# Refining a minibinder against a bacterial ACT domain-containing protein

Target sequence: MAQLLLTAVGADRPGIVSSVAAKVAEHGGNWLESRMALLAGAFAGIILVDIPEERAPGLRESLLSLKAEGLAITVTPTAPVKSHDQTVLSVRLIGHDHPGIVSQVTGAMARLGVTIDDLDTELRDAPMGDGVLFEAEARVRITTATTQDDLREALESIAGELMVDIDLVDVS

Starting binder: DRFRFFFRFFLSRDDRELIDFYARYFNFRARFYARRIRRAGDSGDRREIIRQFRSFFATDFQAFMRRIARMLRRAAARRQ

The predicted pose of the binder on its target:
Amino acid sequence: MAQLLLTAVGADRPGIVSSVAAKVAEHGGNWLESRMALLAGAFAGIILVDIPEERAPGLRESLLSLKAEGLAITVTPTAPVKSHDQTVLSVRLIGHDHPGIVSQVTGAMARLGVTIDDLDTELRDAPMGDGVLFEAEARVRITTATTQDDLREALESIAGELMVDIDLVDVS
Amino acid sequence: DRFRFFFRFFLSRDDRELIDFYARYFNFRARFYARRIRRAGDSGDRREIIRQFRSFFATDFQAFMRRIARMLRRAAARRQ
């Protein structure tokens, strides 16, 4: 058995996911895990597939043919990764929009060895005509090398510097 | 808890998300003014920032509470 990581990028249209899923099934692959999103009229996704090793080249060829239909696919062999015991936390941020919020907040987390599983951001008009708000929500993981209190202190410090509000919640 | 049951029973998902947003926004604004007051220190700007803070609660907070009240009335009307 081989494990393949697929990436898919293309203009949004009906049937993108079903097109990829049909080819996976036709070649005897099993759809394991995926993350997919639509943003600015574009579809992007990552998909983890399990398949008999002898079938993998045929699946790769079949998936790559979707480029003619406007869907750019990459296929990367990968190995199964065992879960590490890590604490999962939710980070929520709101503030007046300005450049550098994402880079500074994620930089502070990266310096503590925090990894980000998901990050969603959006801009929104503030109530009462108070300009534009930036909002973010992330699911993050810390290792045993960093405590929740270490992360909380770092996030409070950067929140003060950026004039944003950051809330940290244990969701594990 | 009776309040959590009421919100789940009478409010749509969109209404609950909007209430969550406003709660976060007003908490952010309170902390925003607190930080501005700290940064002003003893400067001449401190008095004006405090005045803005009071105005925010006298006007924007009341507007928010009226919006919440309208949501709850609409939710009650939909359940009839």

All structures and outcomes here come from computation, and no affinity was measured.

## Design 1: F28Y, D60S

In the binder's second helix, Phe28 lay against target strand residues Ile94, Gly95, His96 and Asp165. In its third, Asp60 touched the target's Met128, near Asp130.

With these mutations, the binder was predicted to bind more readily and became the reference. Tyr28 kept the packing and hydrogen-bonded to His96, including its backbone, while Ser60 removed a like-charge pairing. Either could have helped.

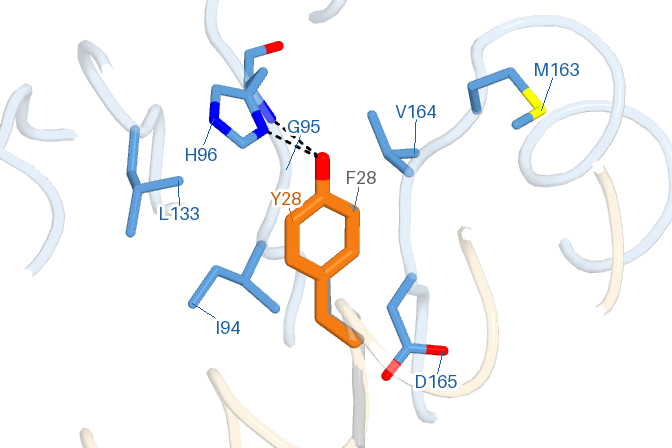
F28Y beside target Ile94, His96 and Asp165, with the old side chain gray, the new orange and target residues blue. Here and below, any dashes link polar atoms that lie close in one sampled model; the description keeps to bonds found in a majority of the models.

## Design 2: F21M, Y28F

Phe21, also in helix 2, rested on target Ile94, Arg124, Pro127, Leu133 and Glu135. Tyr28 hydrogen-bonded to target His96.

Here the pair sharply lowered predicted binding, leaving no reliable pose. The starting binder had managed with Phe28, so losing the Phe21 ring probably contributed.

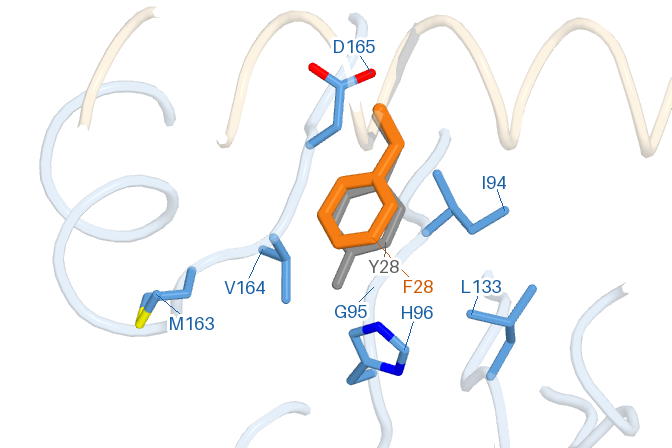
Y28F beside target Ile94, Gly95 and His96.

## Design 3: R13P, F32M, R36M

Along helix 2, Arg13 had no lasting target contact, Phe32 lay on the target's loop residue Met163, and Arg36 grazed it.

The mutations boosted predicted affinity, making this the reference. Met32 reached target Met163, Val164 and Asp165, perhaps because a flexible chain fitted better than a ring. Pro13 and Met36 added no contacts, though the binder's Glu17 gained a salt bridge to target Arg124.

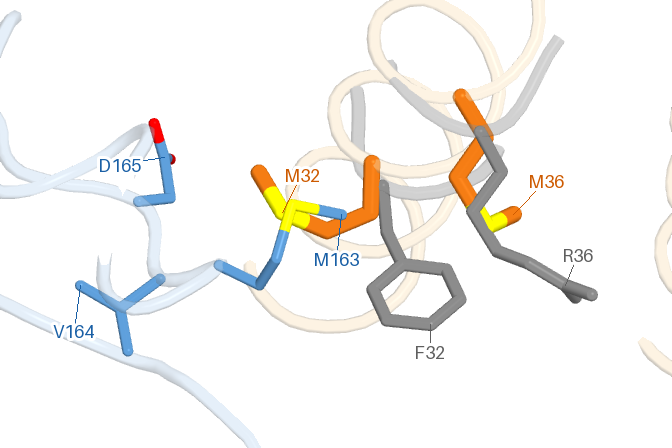
F32M and R36M beside target Met163, Val164 and Asp165.

## Design 4: E17D, Y25Q, F26Y, Y28H

In helix 2, Glu17 paired with target Arg124, Phe26 touched Met128, and Tyr28 bonded to His96. Tyr25 covered target Ala126, Pro127 and Leu133 and hydrogen-bonded to Asp130.

Once these mutations were in, expected affinity was far lower. No dependable pose emerged, plausibly because smaller polar residues could not replace the two tyrosines.

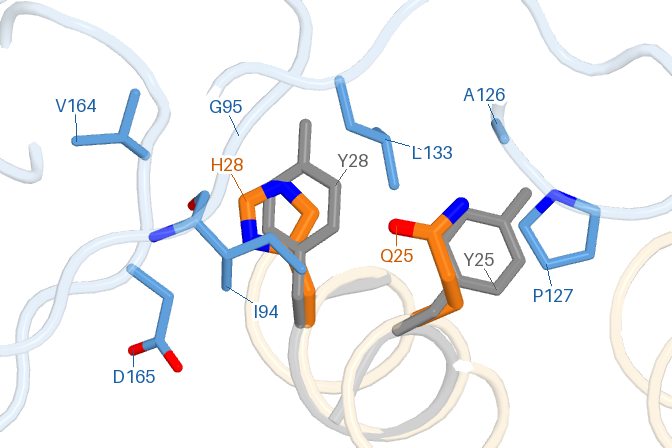
Y28H and Y25Q, overlaid on the reference pose, near target Ile94, Pro127 and Leu133.

## Design 5: R24Q, Y25P, M32Q, R35E

Binder Arg24 paired with target Glu135, Tyr25 covered Pro127, and Met32 and Arg35 both touched Met163.

Against the reference, this variant lost heavily in predicted binding, and its placement was uncertain. Proline probably disturbed helix 2 besides removing a ring, although all four mutations altered contacting residues.

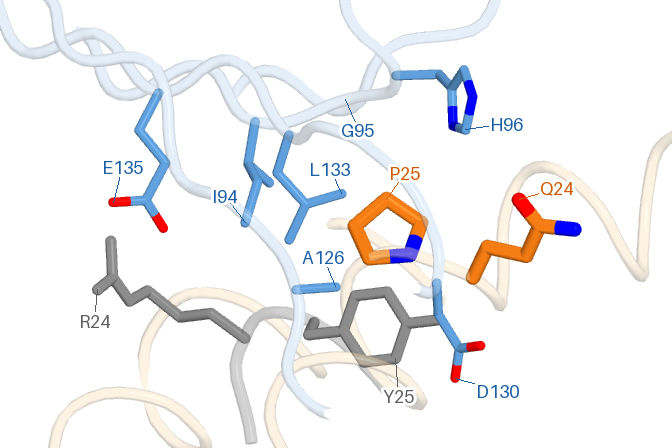
Y25P and R24Q near target Asp130, Leu133 and Glu135.

## Design 6: L18I, R24K, F26L

Binder Leu18 brushed target Arg124, and Phe26 touched Met128. Arg24 bridged to Glu135 while lying near the target's positively charged Arg92 and Arg124.

So mutated, the binder was predicted to bind about as before, and the reference stayed. Lys24 kept the bridge and touched target Ile94. Ile18 and Leu26 lost contact, and binder Asp20 lost its bridge to Arg92, suggesting these interactions were peripheral.

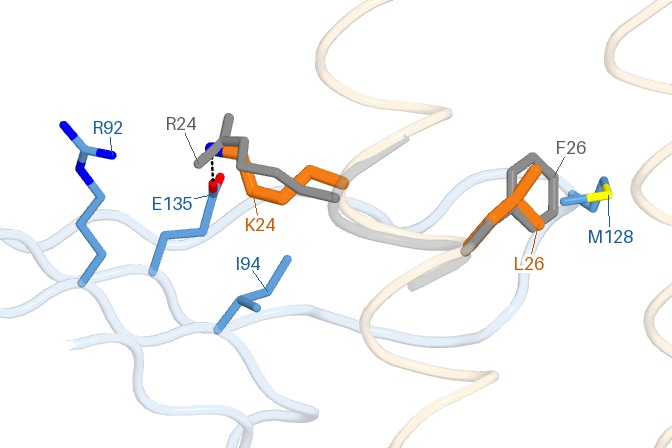
R24K and F26L near target Arg92, Met128 and Glu135.

## Design 7: F21L, M32S

Binder Phe21 spanned target Arg124, Pro127, Leu133 and Glu135, while Met32 lay along Met163 to Asp165.

Here modelled binding fell steeply. Leu21 reached only Arg124, and Ser32 made no stable contact. The smaller side chains apparently left both patches uncovered.

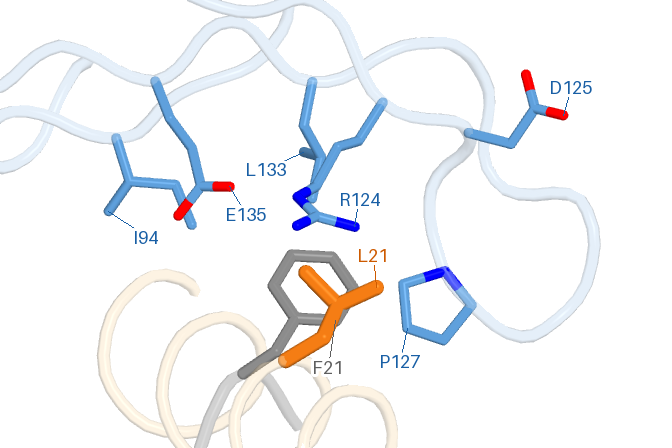
F21L near target Arg124, Pro127 and Leu133.

## Design 8: Y28L, R39L

Binder Tyr28 bonded to target His96, and Arg39, farther along helix 2, to the backbone of Gly160 in a target helix.

These mutations severely compromised predicted affinity. Leu28 still touched Ile94 and Gly95 but lost His96, while Leu39 lost contact. Hydrophobic packing alone seemingly could not replace the hydrogen bonds.

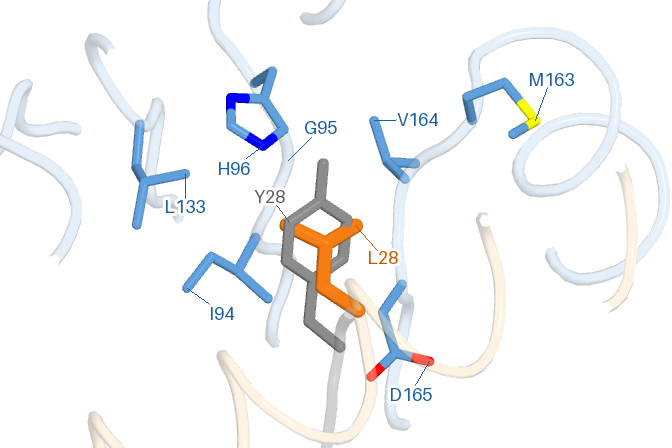
Y28L beside target Ile94, Gly95 and His96.

## Design 9: Y25I, Y28R, M36L

The binder's Tyr25 and Tyr28 bonded to target Asp130 and His96, respectively, while Met36 skimmed Met163.

With these in the sequence, computed affinity was much lower and the pose unresolved. Neither branched isoleucine nor charged arginine reproduces a flat ring tipped with a hydroxyl, a likely explanation.

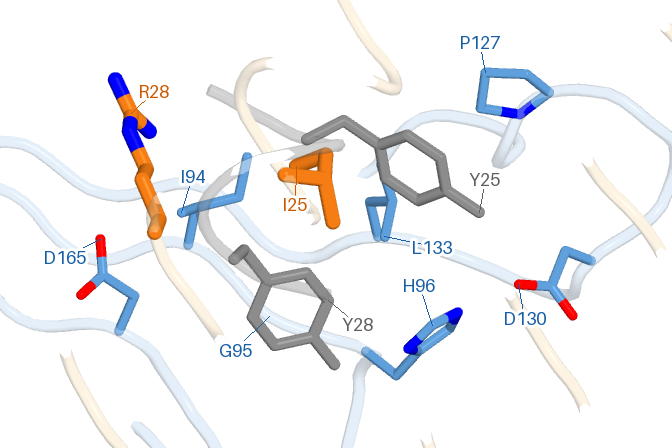
Y28R and Y25I near target His96, Pro127 and Asp130.

## Design 10: F9S, A58R

Neither Phe9 in binder helix 1 nor Ala58 in helix 3 touched the target consistently.

Against the reference, predicted binding was roughly tied, and the mutations were not kept. Neither new residue made contact. The bridge from binder Asp20 to target Arg92 again vanished at little apparent cost.

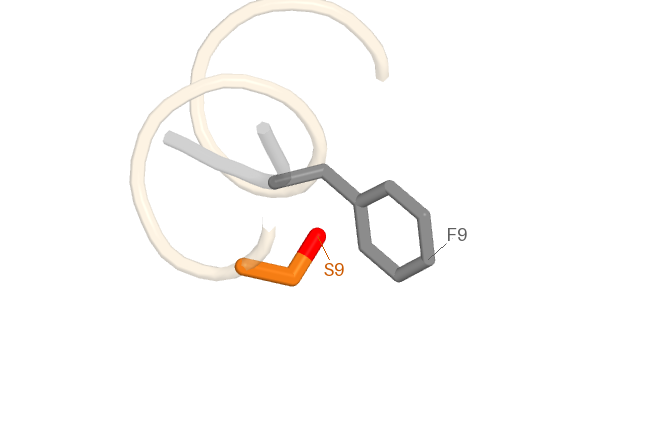
F9S, with no target residue near enough to draw.

## Design 11: F21K, Y22W, Y25F

Binder Phe21, Tyr22 and Tyr25 all met the target's loop residue Pro127, and Tyr25 also bonded to Asp130.

Carrying these mutations, the binder was predicted to bind far less readily, without a trustworthy pose. Lys21 would put positive charge near target Arg124, and Phe25 lacked the bonding hydroxyl. Either might have hurt.

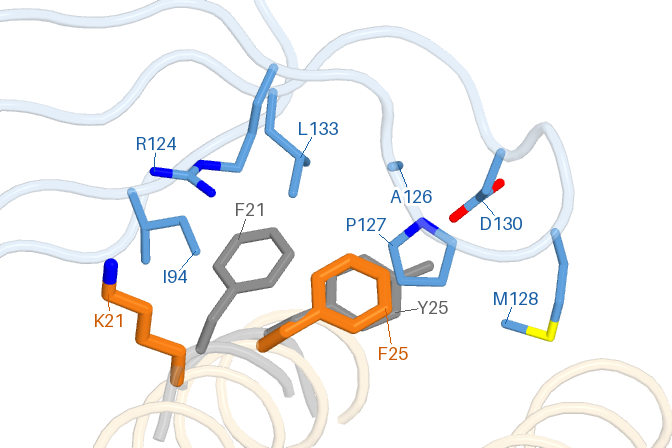
Y25F and F21K near target Arg124, Pro127 and Asp130.

## Design 12: Y25R, Y28V, R39T, A63I

Binder Tyr25, Tyr28 and Arg39 hydrogen-bonded to target Asp130, His96 and Gly160, respectively. Ala63, in helix 3, touched Met128.

Here predicted binding dropped greatly, and no convincing pose remained. Replacing both tyrosines was again the likeliest cause, though untested on its own.

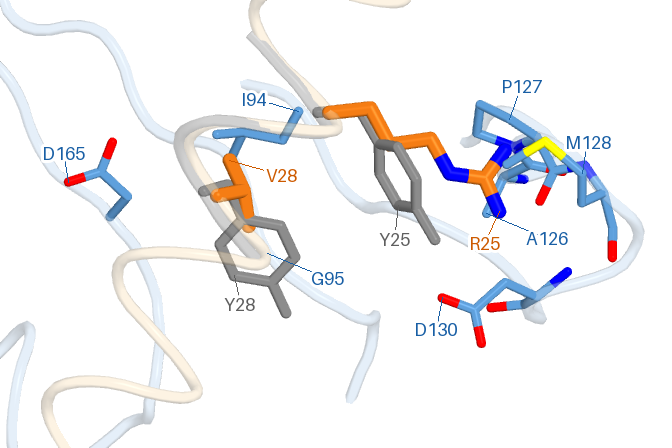
Y25R and Y28V, overlaid on the reference pose, near target Ile94, Pro127 and Asp130.

## Design 13: R29V, R31K, R35Q

In helix 2, Arg29 touched target His96 and paired with Asp130, Arg31 paired with Asp165 and Asp167, and Arg35 lay on Gly160 and Met163.

The mutations compromised expected affinity. Val29 lost contact, Lys31 held only Asp165, and Gln35 scarcely reached the target. Weaker pairing with the target's aspartates probably contributed.

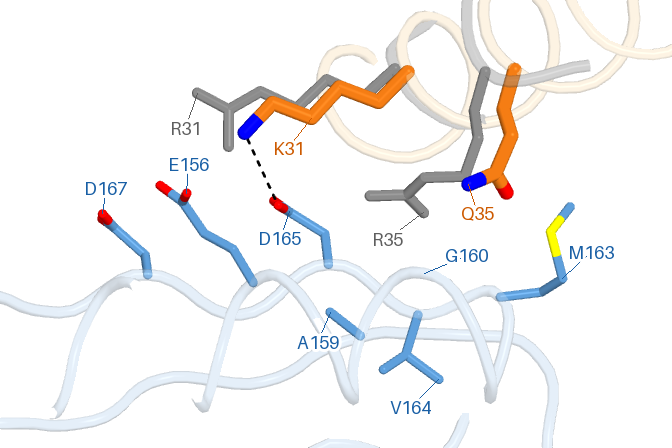
R35Q and R31K near target Gly160, Asp165 and Asp167.

## Design 14: E17G, Y28R, R39Y, S60A

Binder Glu17 paired with target Arg124, Tyr28 and Arg39 bonded to His96 and Gly160, and Ser60 touched Met128.

Once these were in, predicted affinity was far lower, with no credible pose. Losing Tyr28 was a recurring suspect, and glycine may also have loosened helix 2.

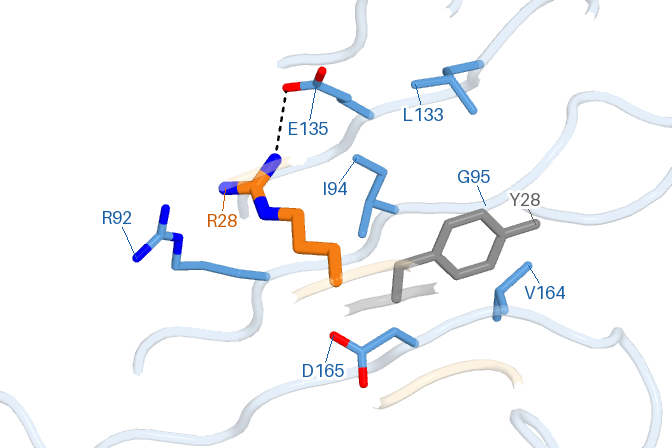
Y28R near target Arg92, Ile94 and Asp165.

## Design 15: L18E, Y22W, N27R, R74E

Binder Leu18 and Asn27 only grazed target Arg124 and Asp165, respectively, and Tyr22 lay on Pro127. Arg74, in helix 3, had no regular contact.

In predicted binding, the advantage went to the variant, which became the reference. Trp22 extended to target Met128, and Arg27 bridged to Asp165 and Asp167, taking the latter over from binder Arg31. The larger ring and matching charge plausibly helped, since Glu18 and Glu74 gained no contacts.

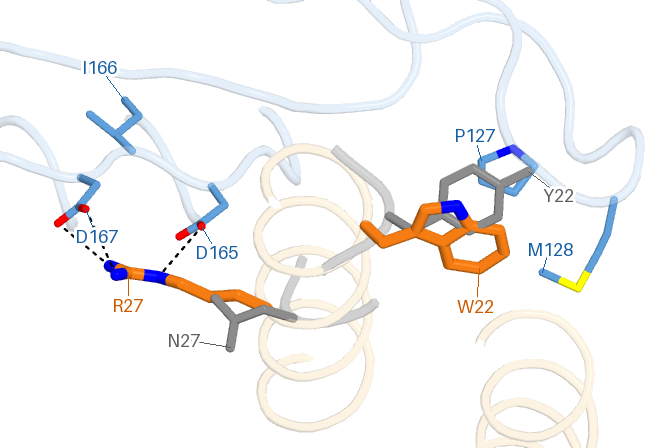
N27R and Y22W near target Pro127, Met128, Asp165 and Asp167.

## Design 16: R24F, R27H, R31K, M32V

Binder Arg24 paired with target Glu135, Arg27 with Asp165 and Asp167, and Arg31 with Asp165. Met32 touched Met163.

Thus altered, the binder was predicted to bind much less readily. Lys31 bridged to both aspartates and Val32 retained Met163, but His27 lost contact and Phe24 only touched Ile94. Removing two positive charges facing acidic residues was the probable cost.

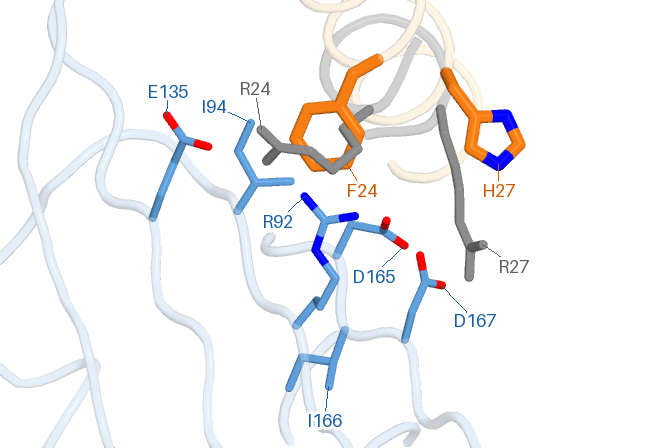
R24F and R27H near target Glu135, Asp165 and Asp167.

## Design 17: R35L, R67V

Binder Arg35 now paired with target Glu156, bonded to the backbones of Ala159 and Val164, and lay against Ala159 and Gly160. Arg67, in helix 3, had no persistent contact.

Here the mutations raised predicted binding and were kept. Leu35 touched only Gly160 and Val67 nothing, while binder Met36 settled onto Met163 and Arg29 onto His96. With several polar bonds lost, the contacts did not readily explain the gain.

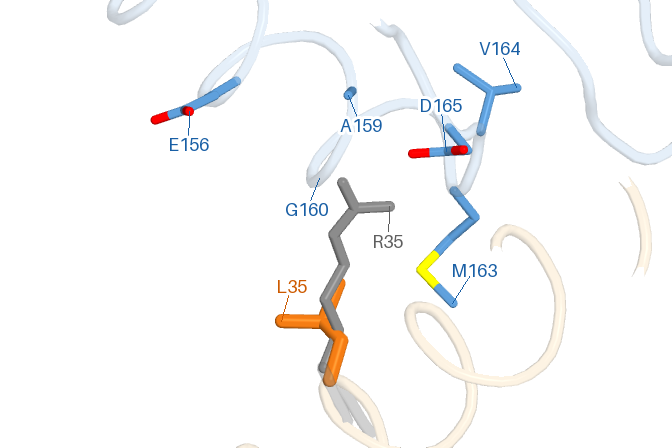
R35L near target Glu156, Ala159 and Gly160.

## What this target wants from a binder

Design 17, which also carried the mutations of designs 1, 3 and 15, was the best overall. It had a confidently modelled interface and far better predicted binding than the start.

Final binder: DRFRFFFRFFLSPDDREEIDFWARYFRYRARMYALMIRRAGDSGDRREIIRQFRSFFATSFQAFMRVIARMLREAAARRQ

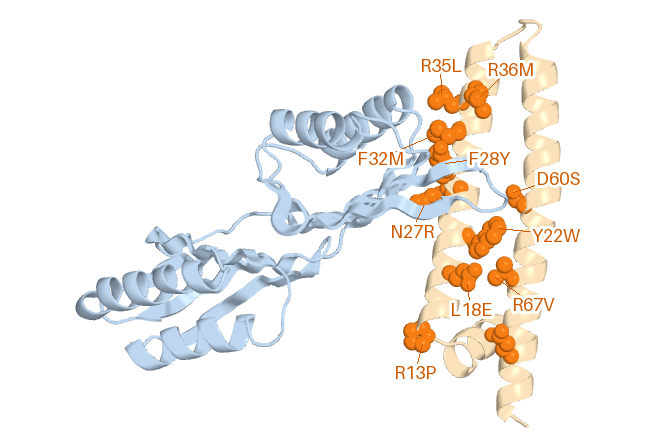
The final complex, with the target pale blue, the binder pale orange and mutated side chains as orange spheres.

The predictions favored an aromatic core on binder helix 2: Phe21 over target Pro127 and Leu133, Tyr25 bonding to Asp130, and Tyr28 lying on Ile94 and Gly95 while bonding to His96. Trp22 extended this core to Met128, which small helix 3 residues at 60 and 63 also touched.

Around the core, they favored positive side chains at binder positions 24, 27, 29 and 31, facing target Glu135, Asp130, Asp165 and Asp167. Hydrophobic Met32, Leu35 and Met36 suited the patch around target Gly160 and Met163, with binder Arg39 bonding to the Gly160 backbone.

They disfavored replacing the rings at 21, 25 or 28, stripping those positive charges, shrinking residue 32, or putting proline in the middle of the binding helix. Because mutations always came in groups, each single-position preference remains an inference.